# Nanobody design against an ATP-binding protein: changes across the paratope

## The starting design and how it sat

The target was an ATP-binding protein, possibly one domain of a longer chain, and the binder was a nanobody (VHH). All structures and binding outcomes on this page were computed, not measured, and whether any design really binds is unknown. Residues are numbered sequentially along each chain shown.

Target sequence: MAERAAPVERQFGDMRVPVLVVTAGLPGSGKSTIAGIVAARLGAAVISVDPIEAAILRAGIDDDQPTGLAAYLVAETMSEHVLLAGHSVIVDAVNAVEPARLQWKALAERCGVKLRVIETVCSDEELHGERLSHRTGVIAAYAVEQSIEDYAEWTGSCASLPRVTLDTSRPLGENVNAAHAFLEG

Starting nanobody sequence: QVQLVESGGGLVQAGGSLRLSCAASGRTDSLMVEGWFRQAPGKEREIVGAIDLFLGRRYYADSVRGRVTISRDYAQNTVYLQMNSLKPEDTAVYYCAAARQSLGGRVPDAENYDYWGQGTQVTVSS

Backbone model:
């Protein structure tokens, strides 16, 4: 596998080591907002699954194809290249269930980097509903029933993944501080 | 190979509830979708609902929407179909099915499923 190189070693005294950060949470829970702020602080690339799926659909690949899985696979491939080039990345995705969550554990292991999960929730049901009503972009036609049942508890192999849970109904500054403290630990 | 075993079928009065289970064994790490189909006598097999095992997205047929819930126990490799407010027209043999490919909008199409259970009878009396 000559194409997978180890992360570029640090040069010139800069001691930063790349990290793989992934979000998790239901649509409307504030993942993208948190991801953007954290990425700016880390100097990390942001790779968002939903815009990738939207681009696939815009290319004329019908939603009767597995465009959701394709978007996760593209995000994984892009993230691997970023990490192996020595840069941190944050992947913005729902990561609703164990197989999707473990995809990122496997990637972090292959690249020899740490994995950190930033889970978002929105405990204010009215605010959550308002955020959902303003969403645009592609939601697969068969996924119209986005509910709490779609999002699994963090059990099994994914229970041990380093994770912080941020309630985005709380002040943004509080959540940003918690995310940064988590990422430094 | 994958083996699917249904359980939980039986006789229930209209308005009642049943919970069907589908336990998967074998090379279950290759599965991308699990679903439930049903076939009433003299009718074609039809989708009831399905779950994409990688994304966690769920699909429900319009005829059962609001009355059924699919859930997945990843540790036990078991999918459950909770059926409530049952009607006589829900009487059918219910089949568990699984696919090795993510199906997207083709979840309702039975020809896309690679593995099938033996079926379990659900009978709803009026």
């Amino acid at each position: 596998m000559a194409e997978r190189a180890a992360p570029v070693e640090r040069q010139f005294g800069d001691m930063r080591v790349p990290v793989l950060v992934v979000t998790a949470g239901l649509p409307g829970s504030g993942k993208s907002t948190i991801a953007g702020i954290v990425a700016a602080r880390l100097g990390a690339a942001v790779i968002s699954v939903d815009p990738i799926e939207a681009a696939i659909l815009r290319a004329g690949i019908d939603d009767d194809q597995p465009t959701g899985l394709a978007a996760y696979l593209v995000a994984e491939t892009m993230s691997e290249h970023v990490l192996l080039a020595g840069h941190s990345v944050i992947v913005d995705a729902v990561n609703a269930v164990e197989p999707a969550r473990l995809q990122w554990k496997a990637l972090a292991e292959r690249c020899g980097v740490k994995l950190r999960v930033i889970e978002t929730v929105c405990s204010d049901e009215e605010l959550h509903g308002e955020r959902l009503s303003h969403r645009t972009g592609v939601i697969a036609a068969y996924a119209v029933e986005q509910s709490i049942e779609d999002y699994a508890e963090w059990t099994g192999s994914c229970a041990s993944l380093p994770r912080v849970t941020l309630d985005t109904s709380r002040p943004l500054g509080e959540n940003v501080n918690a995310a940064h403290a988590f990422l430094e630990g | 190979q994958v083996q699917l075993v249904e359980s939980g079928g039986g006789l229930v009065q209209a308005g009642g509830s049943l919970r069907l289970s589908c336990a998967a064994s074998g090379r279950t790490d290759s599965l991308m979708v699990e679903g439930w189909f049903r076939q009433a006598p003299g009718k074609e097999r039809e989708i009831v609902g399905a779950i994409d095992l990688f994304l966690g997205r769920r699909y429900y047929a319009d005829s059962v929407r609001g009355r059924v819930t699919i859930s997945r126990d990843y540790a036990q490799n078991t999918v459950y179909l909770q059926m409530n407010s049952l009607k006589p027209e829900d009487t059918a043999v219910y089949y568990c099915a699984a696919a090795r490919q993510s199906l997207g909008g083709r979840v309702p199409d039975a020809e896309n499923y690679d593995y099938w259970g033996q079926g379990t009878q659900v009978t709803v009396s009026s």

In the model, CDR2 lay along the target's helices. The binder's F54 sat among the target's L69, Y72, P99, A100 and Q103, with L55 beside it against G68 and Y72. Two arginines followed: R57 formed a salt bridge with E53, and R58 formed one with D150 while its side chain also hydrogen-bonded to the backbone of E149. CDR3 covered an acidic loop, where G105 paired backbone to backbone with D63 and R106 lay against D64. From the framework, R65 formed a salt bridge with E145, and Y74 touched V97 and P99.

Each design below was compared with the reference, meaning the best design up to that point. The starting nanobody was the first reference.

## CDR2 against the target's helices

The first change was L55->Y, in CDR2. Judged against the reference, this design's predicted hold on the target was much looser. L55 had rested on the target's G68 and Y72, but Y55 could not be placed with confidence. Tyrosine is larger than leucine and carries a polar hydroxyl, which may have suited this small greasy contact poorly. The reference stayed as it was.

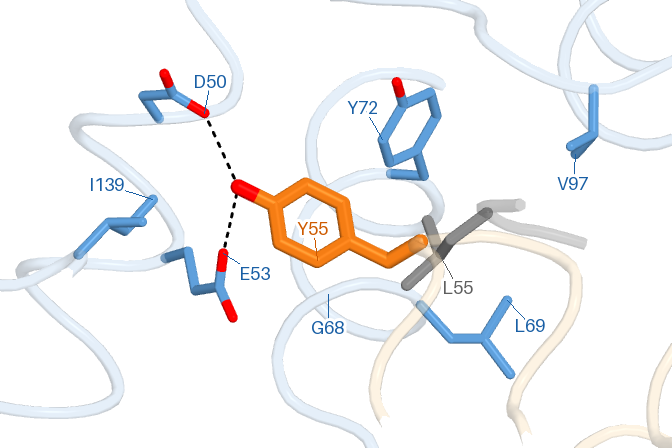
Close-up of L55->Y, with the old side chain in gray, the new one in orange and target residues including G68, L69, Y72 and V97 in blue. In every panel, a dashed line is a polar contact in that particular model; the discussion ignores those that don't recur across predictions.

Next came G56->I + R57->H, neighbours in CDR2. Following this pair, the target was predicted to be bound far worse than by the reference. G56 had only light contact with the target's V97 and D150, while R57 held the salt bridge to E53. Neither new side chain had a trustworthy position. Isoleucine added bulk where there had been no side chain, and histidine is a weaker positive charge than arginine; either could have mattered, and the pair does not say which. Neither change was kept.

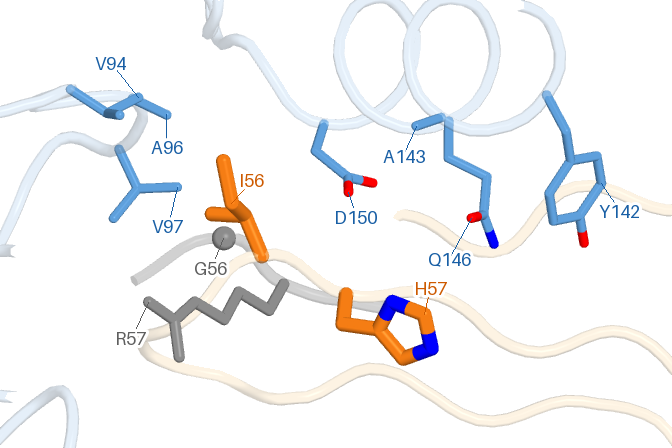
Close-up of R57->H and G56->I, with target residues including V97, Y142, Q146 and D150.

The next design combined F54->Y in CDR2 with G104->Q in CDR3. The F54->Y + G104->Q mutant was predicted to bind the target far less avidly than the reference. F54 had filled the space between L69, Y72, P99, A100 and Q103, and G104 had lightly touched the loop from D63 to P66. The modelled complex was too uncertain to show what replaced those contacts, so the loss cannot be assigned to either residue. The reference was unchanged.

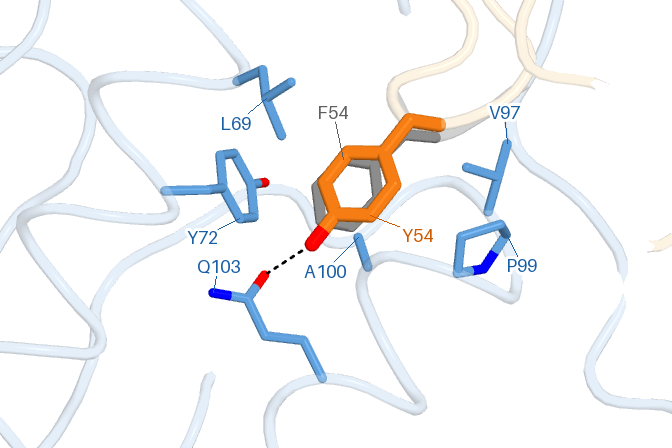
Close-up of F54->Y, with the target's L69, Y72, V97, P99, A100 and Q103.

L55->F + R58->F put two phenylalanines into CDR2. Predicted binding after this pair was much weaker. L55 had covered G68 and Y72; R58 had reached E149 and D150 through its salt bridge and hydrogen bond. No reliable placement emerged for either phenylalanine. An uncharged ring cannot replace arginine's salt bridge to D150, a likely part of the loss, though the L55 change may have contributed too. The design was set aside.

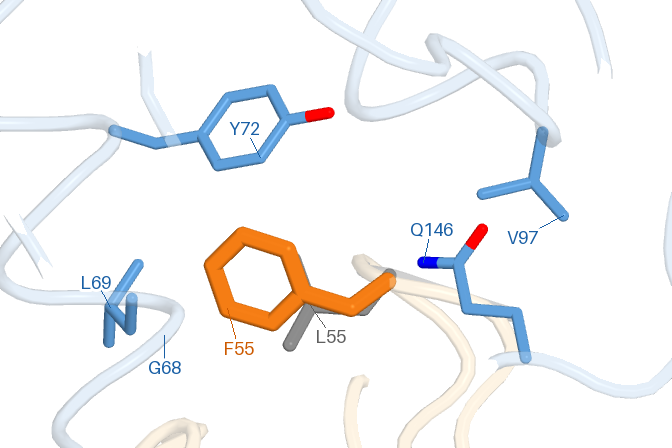
Close-up of L55->F, with the target's G68, L69, Y72, V97 and Q146.

## The CDR3 glycines and the middle of CDR2

G104->L changed a CDR3 glycine by itself. Note: G104->L was expected to weaken the complex with the target. G104 had sat lightly over D63, D64, Q65 and P66, whereas L104 made no lasting contact. Elsewhere the model gained contacts, all with D64: Y59 lay against it, R106 formed a salt bridge and V107 paired with it through the backbone. Those gains do not explain the weaker prediction. One possibility is that a bulky, nonpolar side chain fitted poorly beside this acidic loop. The glycine was retained.

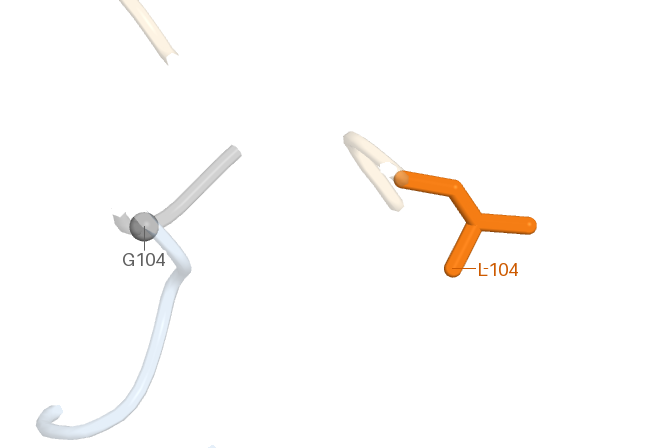
Close-up of G104->L, with the old binder laid onto the new pose and no target residue close enough to be drawn.

G56->E returned to the CDR2 glycine, this time alone. Judged against the reference, the G56->E design's predicted hold on the target was much looser. G56 had grazed V97 and D150, and the model gave no dependable position for E56. Glutamate brought a negative charge close to the target's D150, so repulsion between like charges is a plausible cause. G56 remained in the reference.

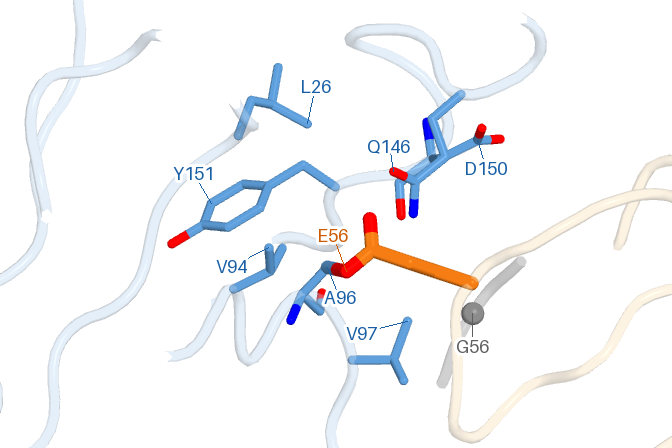
Close-up of G56->E, with target residues including V97, Q146, D150 and Y151.

G105->S changed the neighbouring CDR3 glycine. Following G105->S, the target was predicted to be bound worse than by the reference. G105 had shared a backbone hydrogen bond with D63; S105 lost it and made only glancing contact with D64. The salt bridge from R65 to E145 also disappeared, while Y74 gained contact with E98 and S102 with P66. The lost polar links probably outweighed these gains. The change was not carried forward.

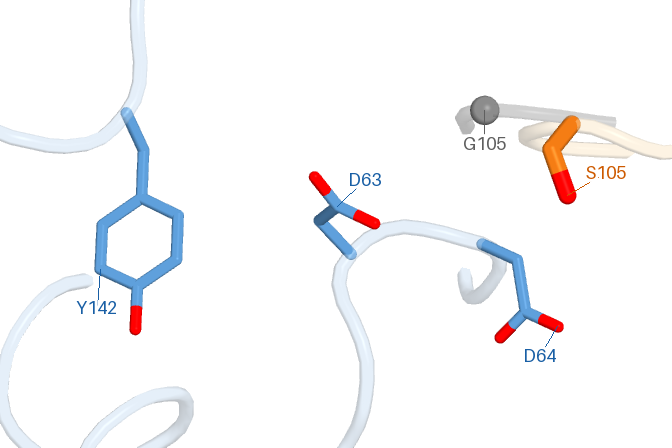
Close-up of G105->S, with the target's D63, D64 and Y142.

G105->L tried a larger residue at the same position. The G105->L mutant was predicted to bind the target more avidly than the reference. L105 kept the backbone hydrogen bond with D63 that G105 had made, and its side chain now rested on L57, D63 and Y142. R106 also gained a backbone hydrogen bond and side-chain contact with D63. Leucine's nonpolar surface, which neither glycine nor serine offers to the same degree, likely helped against L57 and Y142. G105->L was carried forward into a new reference.

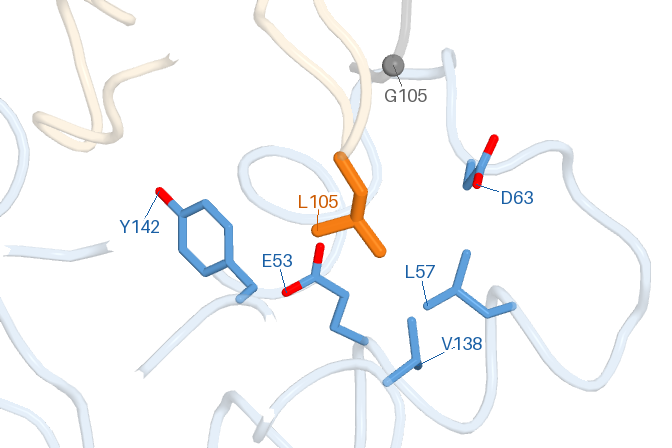
Close-up of G105->L, with the old binder laid onto the new pose and the target's E53, L57, D63, V138 and Y142.

## CDR2 and CDR3 side by side

R57->T + S102->T was made on that new reference. Predicted binding after the two changes was much weaker. R57 had formed a salt bridge with E53 and lain against Y142, while S102 in CDR3 had touched P66 and L69. Neither threonine could be located reliably. Threonine has no charge to offer E53, which may account for part of the drop, although S102->T was not tested separately. Both original residues stayed.

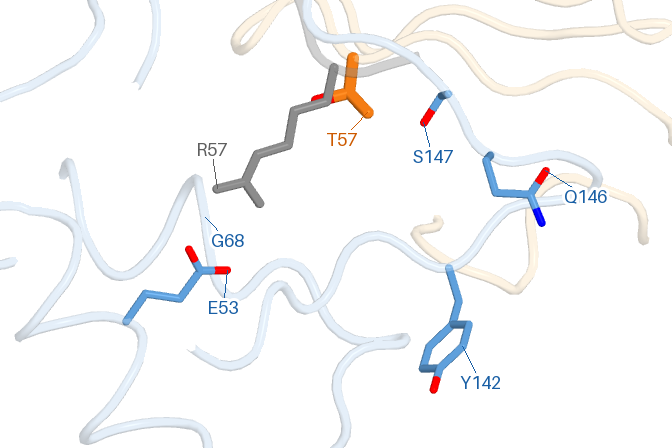
Close-up of R57->T, with the target's E53, G68, Y142, Q146 and S147.

L55->T put a smaller, more polar side chain in CDR2. Note: L55->T was expected to weaken the complex with the target. T55 still touched G68 and Y72, as L55 had, but L105 lost its contact with Y142 and R106 its backbone hydrogen bond with D63. Threonine offers less nonpolar surface than leucine, a likely handicap beside Y72 in this setting. The reference kept L55.

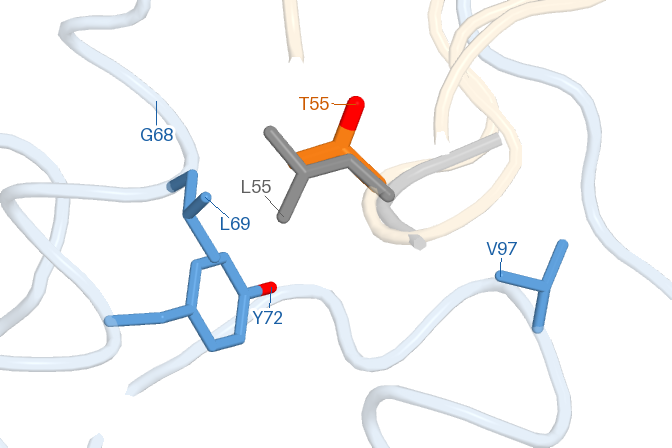
Close-up of L55->T, with the target's G68, L69, Y72 and V97.

L53->M + R106->E joined a CDR2 change to a charge reversal in CDR3. Judged against the reference, this design's predicted hold on the target was looser. M53 brushed V97 and P99 much as L53 had. R106, however, had formed salt bridges with D63 and D64, and E106 retained only slight contact with D64. G104 gained a backbone hydrogen bond with D64, while S102 lost L69 and L105 lost Y142. Placing a negative charge beside two aspartates probably hurt, though the pair was not separated. Neither change was adopted.

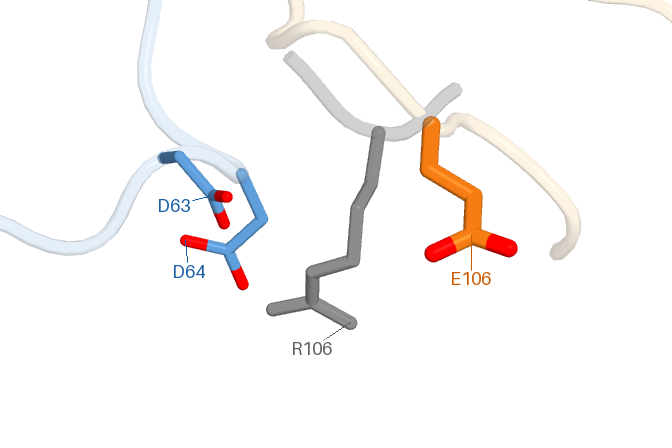
Close-up of R106->E, with the target's D63 and D64.

F54->Y + L103->I revisited the CDR2 aromatic alongside a light CDR3 change. Following the pair, the target was predicted to be bound about as well as by the reference. Y54 kept most of F54's surroundings, giving up Y72 but gaining a hydrogen bond to Q103. I103 still skimmed P66. R57 and R58 gained contacts with Q146 and E149, while L105 lost its links to D63 and Y142. Tyrosine's hydroxyl may have offset some lost contact, consistent with the near-even result. The reference did not change.

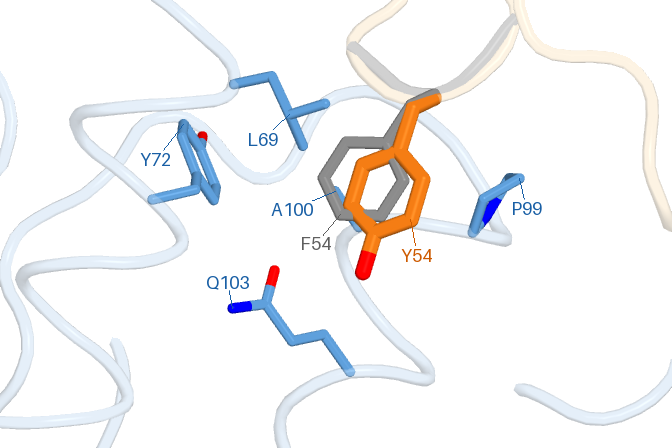
Close-up of F54->Y, with the target's L69, Y72, P99, A100 and Q103.

## CDR1 and the end of CDR3

M32->I + V107->I changed one residue in CDR1 and one in CDR3. The M32->I + V107->I mutant was predicted to bind the target more avidly than the reference. I32 stayed on L69, where M32 had been. V107 had made no steady contact, but I107 lay against D64 and shared a backbone hydrogen bond with it. The whole pose shifted: R58 added a salt bridge with E149 and P108 reached D64, while L105 lost its contacts with D63 and Y142. The extra charge pairing at E149 may have helped, but the result belongs to the pair. Both changes were carried forward.

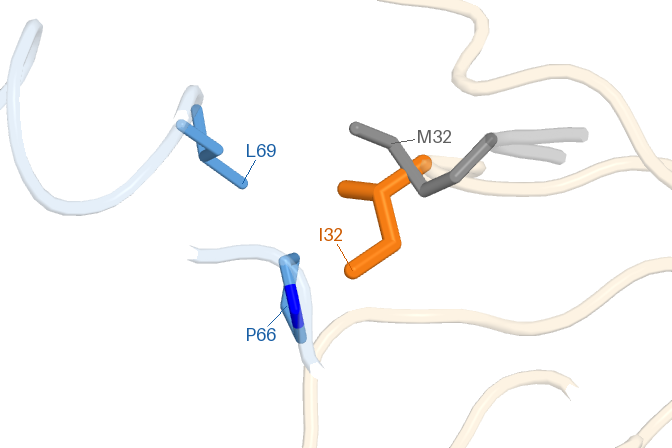
Close-up of M32->I, with the target's P66 and L69.

## CDR2 and the P108 contact

R57->N was a single change to the CDR2 arginine. Predicted binding after R57->N was much weaker. R57 had paired with E53 and touched Y142 and Q146; N57 kept only Q146. The salt bridge between R58 and E149 was lost as well. Asparagine is neutral, so losing the charge opposite E53 is the likeliest reason. The arginine stayed.

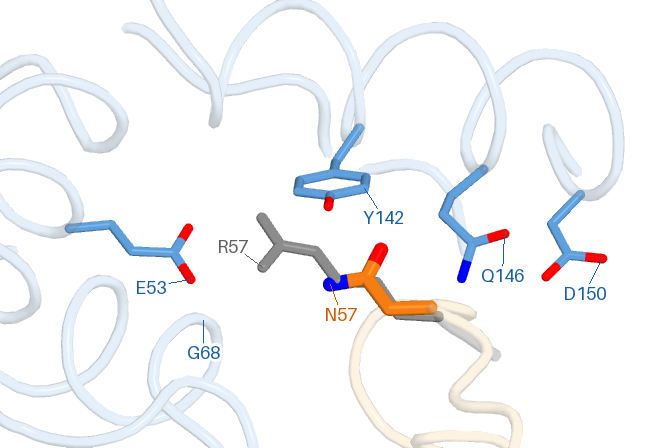
Close-up of R57->N, with the target's E53, G68, Y142, Q146 and D150.

F54->G + P108->L altered CDR2 and CDR3 together. Note: F54->G + P108->L was expected to weaken the complex with the target substantially. F54 had touched L69, Y72, P99, A100 and Q103, and P108 had leaned on D64. The resulting pose was too unsure to read. Glycine has no side chain to fill the space phenylalanine occupied, a probable contributor, but P108->L could also have played a part. The reference stood.

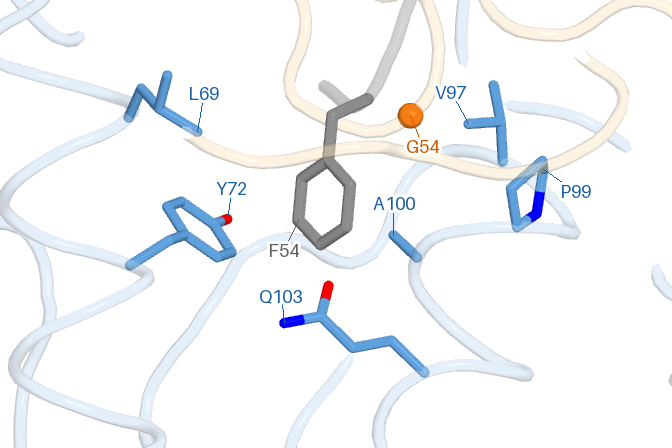
Close-up of F54->G, with the target's L69, Y72, V97, P99, A100 and Q103.

L55->M + G56->H affected adjacent CDR2 residues. Judged against the reference, this design's predicted hold on the target was much looser. L55 had covered G68 and Y72, and G56 had lightly met V97, Q146 and D150. Neither replacement had a well-defined position. Methionine is nonpolar like leucine, so the bulk added at G56 is the likelier problem, though this remains unproven. Neither change was kept.

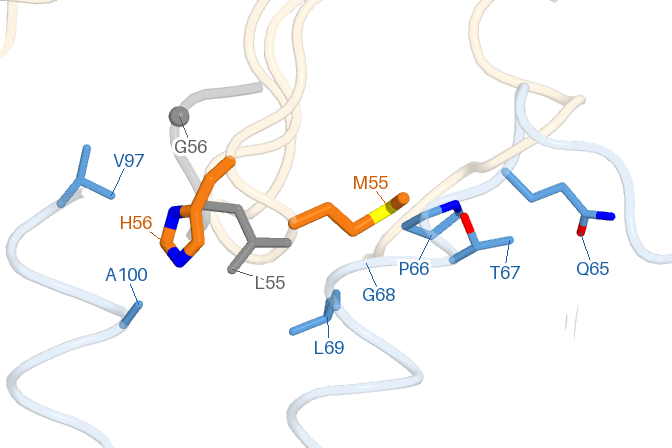
Close-up of L55->M and G56->H, with the variant laid onto the earlier design's pose and target residues including G68, L69, V97 and A100.

R57->K + R58->I replaced both CDR2 arginines. Following this pair, the target was predicted to be bound far worse than by the reference. R57 had served E53, Y142 and Q146, while R58 had formed salt bridges with E149 and D150. The model could not place either new residue firmly. Lysine preserves positive charge but isoleucine does not, so losing R58's charge is a reasonable suspect; the pair leaves R57->K unresolved. Both arginines remained.

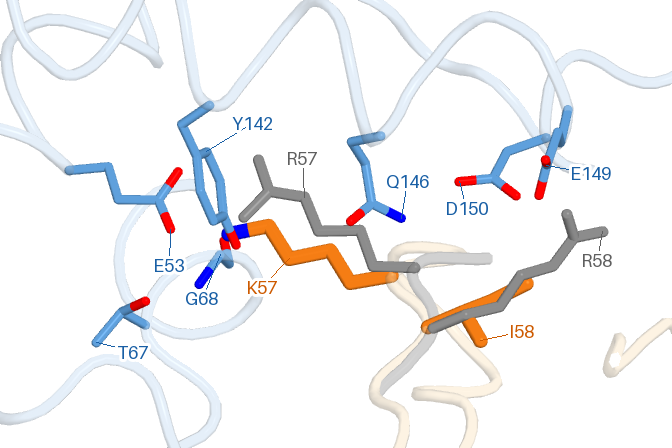
Close-up of R58->I and R57->K, with the variant laid onto the earlier design's pose and target residues including E53, Y142, E149 and D150.

F54->L + L55->T changed the two residues at the centre of CDR2. The F54->L + L55->T mutant was predicted to bind the target more avidly than the reference. L54 kept L69, Y72, P99 and Q103, plus F54's backbone hydrogen bond with A100. T55 held Y72 but gave up G68. D52 now contacted L69 and hydrogen-bonded to its backbone, and Y59 reached D64. These new contacts may have outweighed the lost ones, which included R58 against E149 and R106 against D64. Both changes were carried forward.

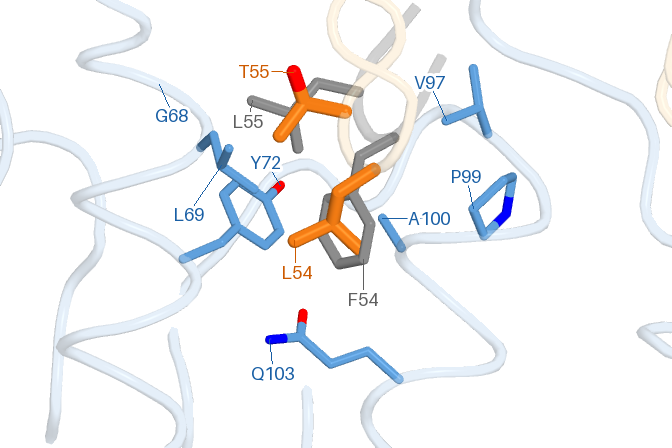
Close-up of F54->L and L55->T, with the target's G68, L69, Y72, V97, P99, A100 and Q103.

## The final design

That last design was the overall best, and its predicted binding was far stronger than the starting nanobody's. It carried M32->I, F54->L, L55->T, G105->L and V107->I. In its confident model, R57 paired with E53, R58 with E149 and D150, and R106 with D62 and D64. L105 now rested on P66.

Final nanobody sequence: QVQLVESGGGLVQAGGSLRLSCAASGRTDSLIVEGWFRQAPGKEREIVGAIDLLTGRRYYADSVRGRVTISRDYAQNTVYLQMNSLKPEDTAVYYCAAARQSLGLRIPDAENYDYWGQGTQVTVSS

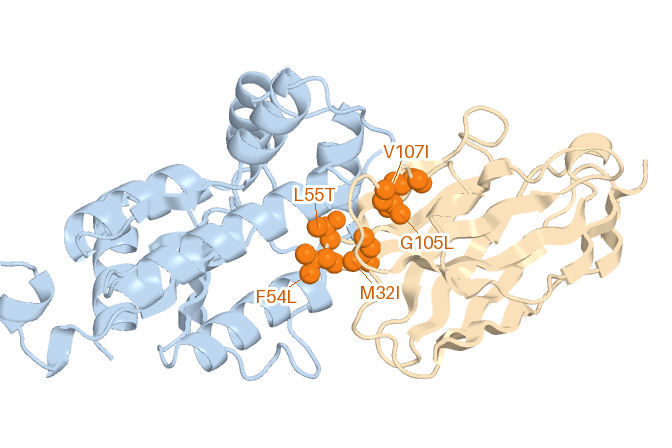
The whole final complex, with the target in pale blue, the binder in pale orange and the side chains that differ from the start as orange spheres.

## What this target wants from a binder

The predictions favored positive charge facing the target's acidic residues. At position 57, arginine opposite E53 looked hard to replace: asparagine alone was far worse, and histidine, threonine and lysine were far worse in combinations. Position 58 also favored arginine, near E149 and D150, though both of its replacements were tested with other changes. Position 106 likewise appeared to suit arginine beside the aspartates of the loop; glutamate there fared worse, again in a pair.

Position 54 called for a side chain that fills the space around L69, P99 and Q103. Leucine did so in the best design, and tyrosine held level in one pair but not in another. Position 55 depended on its surroundings: threonine was worse alone but part of an improvement beside L54, while tyrosine alone was far worse. Glycine was favored at 56, where glutamate alone was far worse and bulkier residues fared no better in pairs.

In CDR3, the predictions favored glycine over leucine at 104 but leucine over glycine or serine at 105. Isoleucines at 32 and 107 were favored together, with their separate contributions unknown. The main things to avoid were negative charge near the acidic patches, loss of the CDR2 arginines and added bulk at G56.